A design review of a helical minibinder against TusC/DsrF

One arginine sets this site apart. It sits in a loop and is the only positively charged residue on a surface made mostly of small and greasy side chains, with a few polar ones and a single glutamate among them. The target is the sulfur relay protein TusC/DsrF from Ferrimonas, and the binder is a minibinder of 88 residues. Every structure and every binding outcome described here is the output of a structure prediction model; none has been measured.

Target sequence: MTESSLNLAVVFRTAPHGSARGREGLDLLLLSASYDQQCAAVFIGDGVYQLCQGQQPGLIDAKDYIATFKALPLYDVDTVVVCAESLQQRGLTAEQLVLPVSRCTPSEIAGLLANSQQVLTF
Starting design: SMSKENAQQKLEIMSELLRIEMESSPAFGPDSKPMQLLAETQRAINNGDWEKTEKVLEELLEEIKGKDAEAEEIVEERLKDVKRIRAQ

Computed backbone of the complex, before any changes:
């Protein structure tokens, strides 16, 4: 059924504000990809804010590591997925995100996760 | 293969995806039977009660059948995972 199997899907479910969770997820993702693991970054719910510039202009930590998400393609993490319904519910568009993403429905994301060897949430 | 902790984590993510789909669907009211079953499913998963989780998911699938194909797919994937967990 699926065209490929992922070693790791990192699911971002929390906003960047006041938490190191997004930074921890990104660090794990980049480390795993540097060891040639097939990885995906998935953003659902409030996690979609991880990819937004300017949502919290005074939050230096959020701005700093948001730019680091742009490194994902350099590490051959080409599967970067955001929940389309989560964007819509928050009034966000793909043009507001710091890197190109695949917008997927909840069921498409569920299928991706079903075919992942390991799923970790942040 | 996944540990029980990883499987529970995955099912919790699947529960959020299902909630996102069902809450956005015009087919389901907030106090409807499908939404009640969704909440019951989450409680069963949180308790690690995989027998109950499977039973409630099967009931949920019957309640949503023909009303939201996206939600049906998510429930079917969750059922596969629960059956895999129970087989261990």
């Amino acid at each position: 059924m699926t065209e490929s199997s992922l070693n790791l899907a990192v699911v971002f479910r929390t906003a960047p504000h006041g938490s190191a969770r997004g930074r921890e997820g990104l660090d794990l993702l980049l480390l795993s990809a540097s060891y040639d693991q097939q990885c995906a970054a998935v953003f659902i719910g409030d996690g979609v804010y991880q990819l937004c510039q300017g949502q919290q202009p005074g939050l230096i930590d959020a701005k700093d590591y948001i730019a680091t998400f742009k490194a994902l393609p350099l590490y051959d993490v080409d599967t970067v997925v955001v929940c389309a319904e989560s964007l819509q519910q928050r009034g966000l568009t793909a043009e507001q995100l710091v890197l190109p993403v695949s917008r997927c429905t909840p069921s498409e994301i569920a299928g991706l996760l079903a075919n992942s060897q390991q799923v970790l949430t942040f | 293969s996944m540990s029980k902790e990883n499987a529970q984590q995955k099912l919790e993510i699947m529960s959020e995806l299902l909630r996102i789909e069902m809450e956005s669907s015009p087919a389901f009211g907030p106090d409807s039977k499908p939404m009640q079953l969704l909440a019951e499913t989450q409680r069963a998963i949180n308790n690690g009660d995989w027998e109950k989780t499977e039973k409630v998911l099967e009931e949920l699938l019957e309640e949503i059948k023909g009303k939201d194909a996206e939600a049906e797919e998510i429930v079917e994937e969750r059922l596969k995972d629960v059956k895999r967990i129970r087989a261990q």

The arginine is R13 of the target. The binder meets the site with two helices, the first and the fourth. On helix 1, E16 forms a salt bridge with target R13 and touches I44. I13 rests against V11, L113 and T121, while L17 reaches I44, P106, I109 and A110. I20 covers C83, E85 and P106, and M14 lies on A110 and L113. Farther along, E21 meets P106 and S24 meets E85. Helix 4 adds E70, hydrogen-bonded to T105 and S107, and I74, against P106, S107 and A110. This starting design is the first current lead, and each variant below is compared with the lead of its moment.

The first variant carries S3A, near the start of helix 1. It comes out level with the current lead in the prediction, so the lead stays. Neither the serine nor the alanine has a lasting contact with the target, which probably explains why the edit matters so little. The contact between binder S24 and target E85 does disappear, without visible cost.

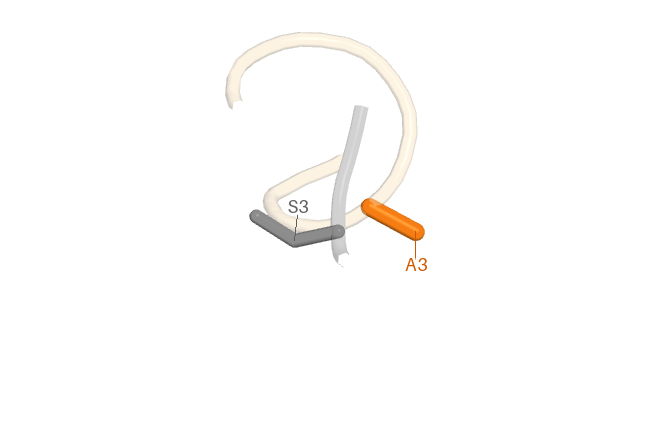
Close-up of S3A on the binder, old side chain gray and new one orange; target residues are blue in these views, but none is close enough to be drawn here. Here and below, any dashes link polar atoms that lie close in one sampled model; the text counts only contacts that most of the models share.

S24N swaps one small polar residue for a slightly larger one at the far end of the helix 1 contact surface. The variant comes out about even with the current lead, which is kept. S24 rests on target E85; N24 only grazes E85 and Q89, and binder M14 loses L113. Both side chains are polar and uncharged, so a similar result is unsurprising.

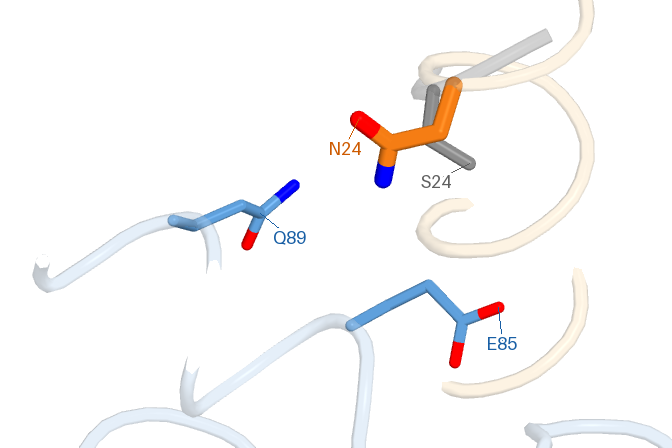
Close-up of S24N on the binder, with target residues E85 and Q89.

E16W+S24R changes two helix 1 positions at once. This variant comes out far behind in the prediction, and the current lead is unchanged. E16 had paired with target R13 and touched I44, and S24 had touched E85; the model places neither W16 nor R24 reliably. Tryptophan cannot replace the negative charge facing R13, a likely part of the problem, but the two edits are not separated.

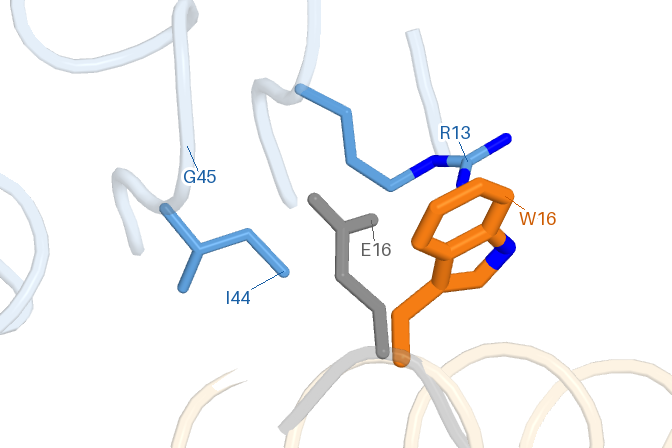
Close-up of E16W on the binder, with target residues R13, I44 and G45.

I20M+E70L edits one position on each contacting helix. The pair comes out behind the current lead, which carries on. M20 keeps E85 and P106 but loses C83. L70 still touches S107, yet the hydrogen bonds of E70 to T105 and S107 are gone, as leucine has no polar group to make them. Binder E16 and L17 also lose I44, and E21 loses P106. Which edit costs more cannot be told.

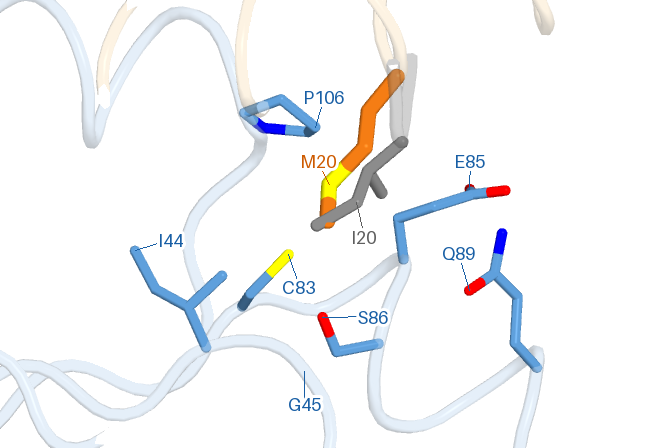
Close-up of I20M on the binder, with target residues I44, G45, C83, E85, S86, Q89 and P106.

I20V tests the same helix 1 position alone. It comes out far behind in the prediction, so I20 remains in the lead. V20 still touches E85 and P106 but no longer C83, and binder S24 loses E85. New contacts appear elsewhere: N6 hydrogen-bonds to the backbone of Q117 and touches Q118, and Q9 touches L120. They do not make up the difference. Valine is smaller than isoleucine, and the lost bulk may leave this spot underfilled.

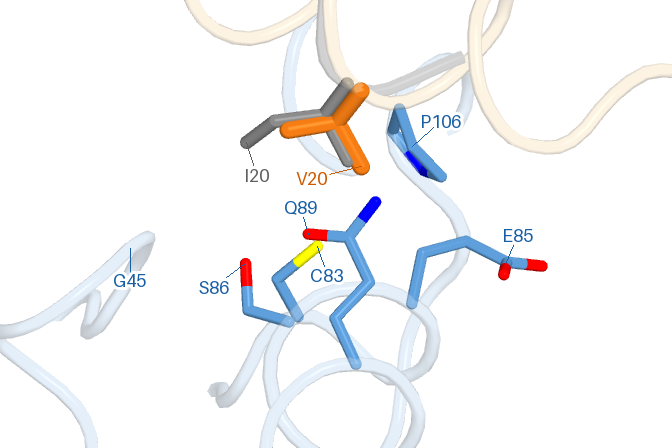
Close-up of I20V on the binder, with target residues G45, C83, E85, S86, Q89 and P106.

N6L+L17V makes one helix 1 residue greasier and another smaller. The variant comes out far behind, and the current lead stands. L6 makes only slight contact with Q118, much as N6 did with Q118 and L120. L17 had touched I44, P106, I109 and A110; V17 keeps only P106. I20 shifts to I44, losing E85 and P106, despite new hydrogen bonds from K10 to the backbone of S116 and from E73 to S107. Valine's smaller size may explain the lost contacts at 17, though N6L could contribute to the result.

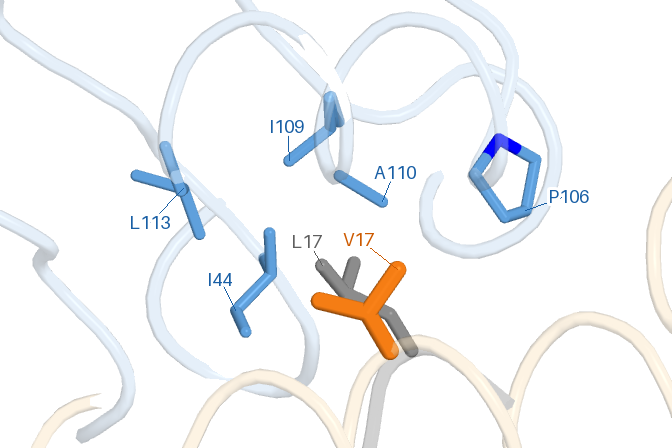
Close-up of L17V on the binder, with target residues I44, P106, I109, A110 and L113.

I13V trims a single helix 1 side chain. It comes out ahead in the prediction and becomes the current lead. V13 keeps all three contacts of I13: V11, L113 and T121. What changes is next door, where binder Q9 now hydrogen-bonds to T121, including its backbone. The smaller valine may favor that arrangement, although the contacts alone do not prove it.

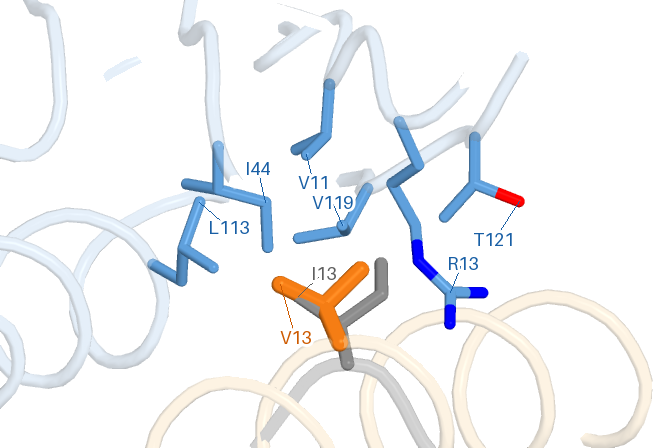
Close-up of I13V on the binder, with target residues V11, R13, I44, L113, V119 and T121.

Q9M, made on the V13 lead, replaces that same polar neighbor with a greasy one. The result comes out behind, and Q9 is kept. M9 still touches L120 but makes no hydrogen bond to T121, since its side chain lacks glutamine's amide. M14 gains A114 and E73 gains a hydrogen bond to S107, yet neither offsets the deficit. Losing the polar link to T121 is a reasonable explanation.

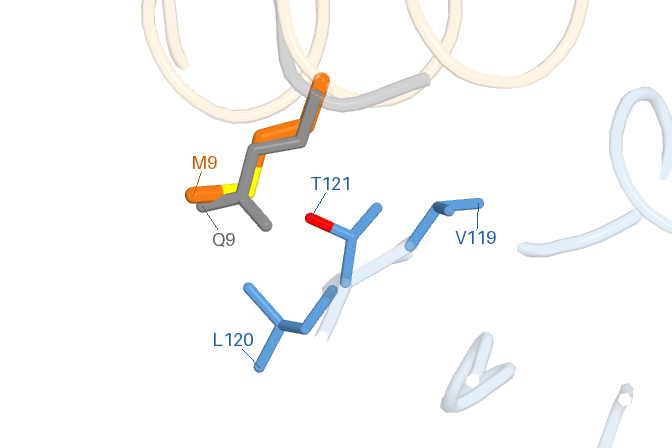
Close-up of Q9M on the binder, with target residues V119, L120 and T121.

L17Y returns to the middle of helix 1 with a large aromatic ring. In the prediction it comes out far behind the current lead, which does not change. L17 sits among I44, P106, I109 and A110, whereas Y17 has no dependable placement in the model. The ring is probably too bulky for the space leucine occupies.

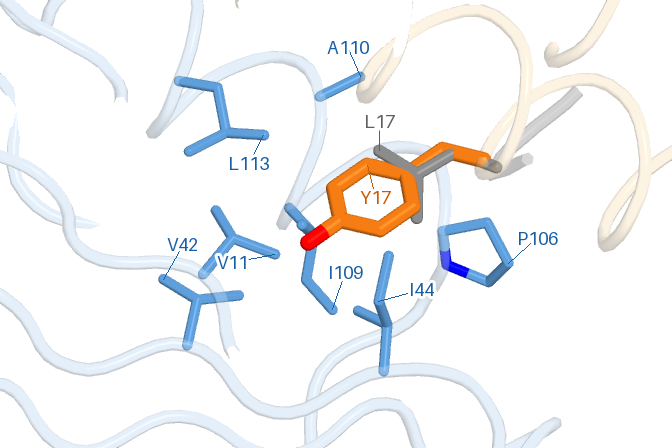
Close-up of L17Y on the binder, with target residues V11, V42, I44, P106, I109, A110 and L113.

E73Q removes a negative charge from helix 4. The variant comes out level with the current lead, and E73 stays. E73 has only a slight contact with S107; Q73 hydrogen-bonds to the backbone of S107. That extra bond brings no visible gain, and the contacts do not say why.

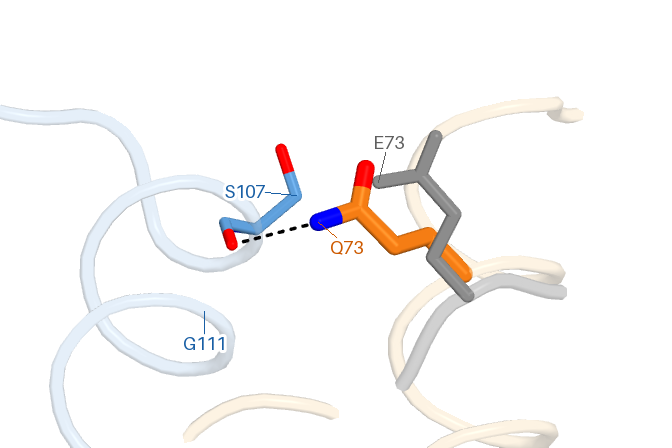
Close-up of E73Q on the binder, with target residues S107 and G111.

I20H puts a polar ring where helix 1 carries isoleucine. It comes out far behind, leaving the lead as it was. H20 gains a hydrogen bond to Q89 but gives up C83, E85 and P106. V13 also loses T121 and E21 loses P106, while E73 gains a hydrogen bond to S107. One polar contact seems a poor trade for isoleucine's greasy surface.

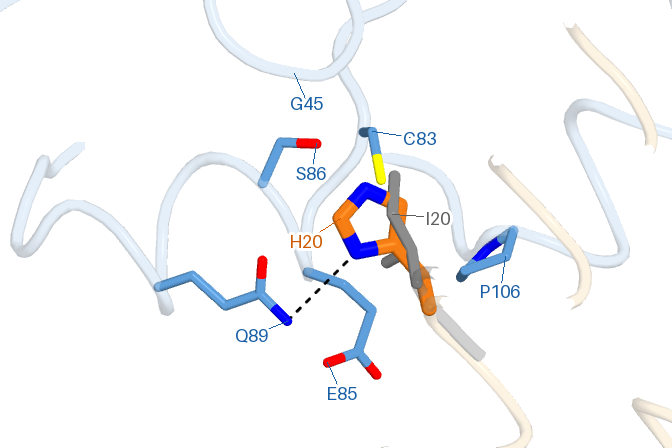
Close-up of I20H on the binder, with target residues G45, C83, E85, S86, Q89 and P106.

E12D+D81E exchanges acids for acids, one on helix 1 and one on helix 4. The pair comes out even with the current lead, so neither edit is carried forward. Residue 12 stays at the fringe of R13, and residue 81 has no lasting target contact in either form. Keeping the charge at both places fits the flat result. Elsewhere, K10 bonds to the backbone of S116, M14 gains A114 and E70 bonds to T105, while I20 loses C83 and P106.

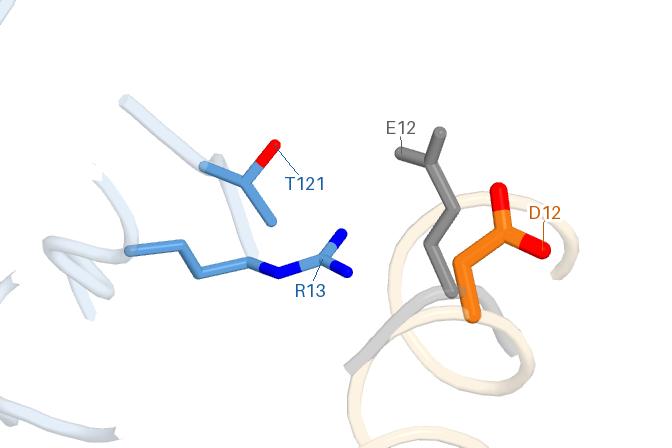
Close-up of E12D on the binder, with target residues R13 and T121.

I74Y places an aromatic ring on the contact face of helix 4. This comes out far behind in the prediction, and I74 remains. I74 touches P106, S107 and A110; Y74 touches only A110, and neighboring E70 loses S107. Tyrosine's larger, more polar side chain probably suits this small greasy patch less well.

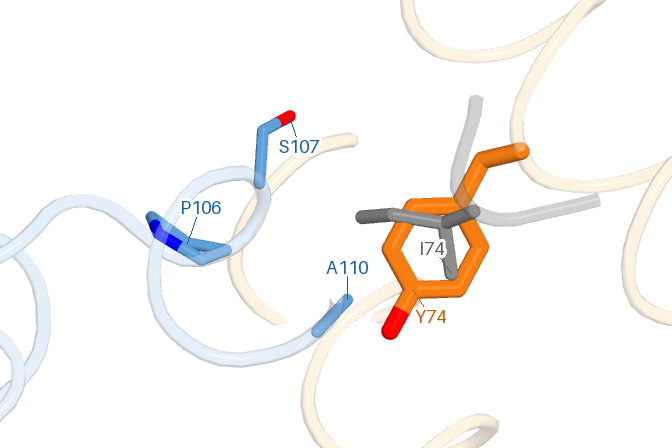
Close-up of I74Y on the binder, with target residues P106, S107 and A110.

K10R+E16I alters two charged positions on helix 1. The variant comes out far behind the current lead, which is retained. R10 keeps V119 and adds hydrogen bonds to the backbone of L113, S116 and Q117. I16 still touches R13 and I44, but without a charge it cannot form the salt bridge. Q9 loses its hydrogen bond to the T121 side chain, and E73 gains one to S107. The missing charge pair may outweigh the new bonds, though the edits are tested only together.

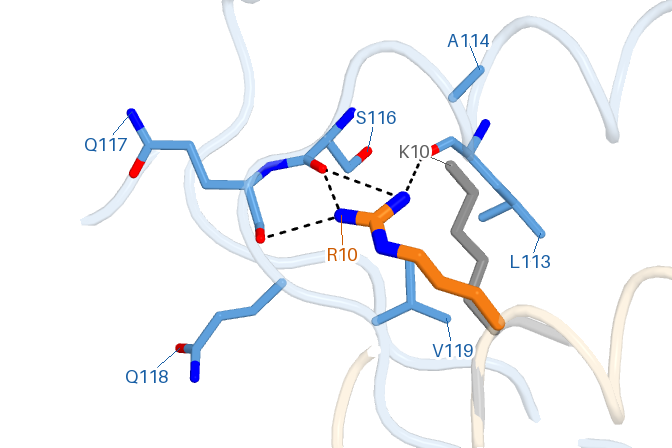
Close-up of K10R on the binder, with target residues L113, A114, S116, Q117, Q118 and V119.

V13I+E70I restores the original isoleucine on helix 1 and removes an acid from helix 4. It comes out far behind, and V13 and E70 both stay. I13 touches V11, L113 and T121 and adds V119, but Q9 loses its hydrogen bonds to T121. I70 keeps the S107 contact that E70 has in this lead. K10 gains a bond to the backbone of S116. The loss at Q9 may matter, but the blame cannot be divided between the edits.

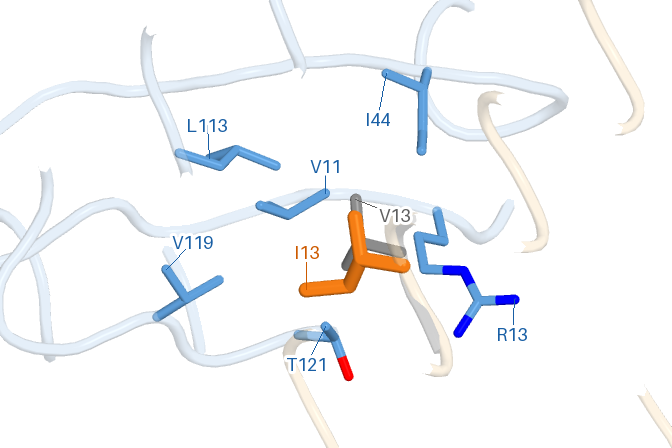
Close-up of V13I on the binder, with target residues V11, R13, I44, L113, V119 and T121.

E12D+E77L pairs a shorter acid on helix 1 with a greasy residue on helix 4. The variant comes out ahead in the prediction and becomes the current lead, carrying both edits. D12 remains at the edge of R13, as E12 was. E77 touched A114; L77 touches both A110 and A114. Leucine's greasy side chain suits two alanines better than a charged one, so E77L is the likelier source of the gain, although it is not tested alone.

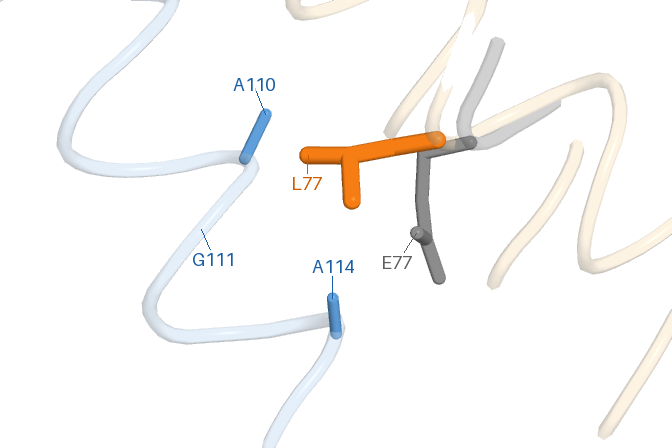
Close-up of E77L on the binder, with target residues A110, G111 and A114.

L17Q, made on this newer lead, puts an amide in the middle of helix 1. It comes out far behind, and L17 is kept. Q17 holds on to P106 and I109 but loses I44 and A110, while N6 gains Q118. A polar side chain is probably costly in such greasy surroundings.

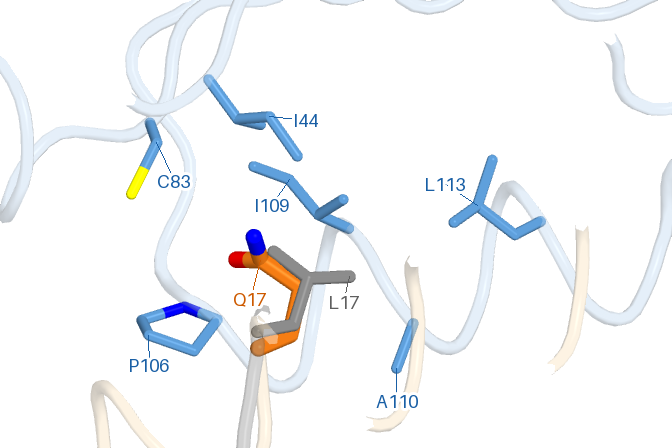
Close-up of L17Q on the binder, with target residues I44, C83, P106, I109, A110 and L113.

E73K reverses the charge at a helix 4 position. The variant comes out level with the current lead, which is unchanged. Both E73 and K73 make only slight contact with S107, so the charge here probably has little to act on.

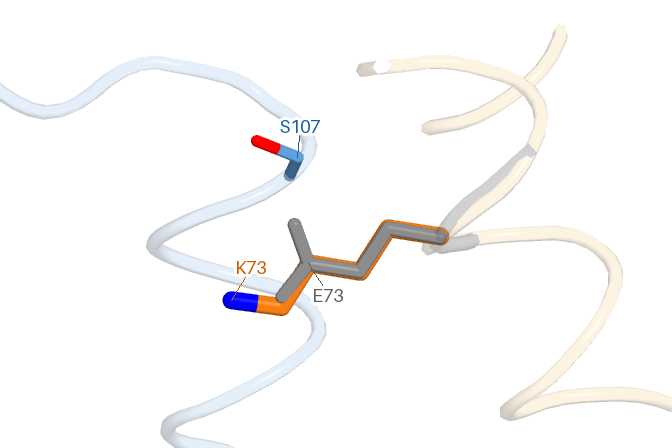
Close-up of E73K on the binder, with target residue S107.

The overall best is therefore the lead carrying I13V, E12D and E77L, which comes out far ahead of the starting design in the prediction. The model is confident of its interface, but whether it really binds is unknown.

Final design: SMSKENAQQKLDVMSELLRIEMESSPAFGPDSKPMQLLAETQRAINNGDWEKTEKVLEELLEEIKGKDAEAEEIVELRLKDVKRIRAQ

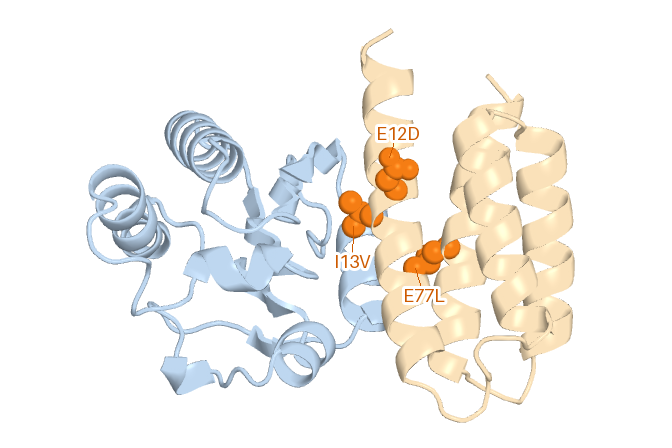
The whole final complex, with the target pale blue, the binder pale orange and the side chains that differ from the start shown as orange spheres.

For this target, the predictions favor a greasy core on helix 1 with polar contacts around it. Position 17 wants leucine: valine, tyrosine and glutamine all come out far behind, the valine alongside N6L. Position 20 favors isoleucine over valine or histidine, and methionine also falls behind when paired with E70L. At position 13, valine is favored over isoleucine, with Q9 free to hydrogen-bond to T121; methionine at 9 gives that up.

An acid at position 16 can pair with target R13. Both variants without it fall far behind, but each carries a second edit, so its importance is likely, not isolated. The same caution applies to E70, whose greasy replacements were tried only in company. On helix 4, position 74 favors isoleucine over tyrosine, and position 77 appears to favor leucine against A110 and A114. Positions 3 and 73 tolerate the edits tried, as does 24 for asparagine. The predictions advise against bulky rings or polar groups in the greasy core, and against counting a new hydrogen bond as a gain when it costs good packing.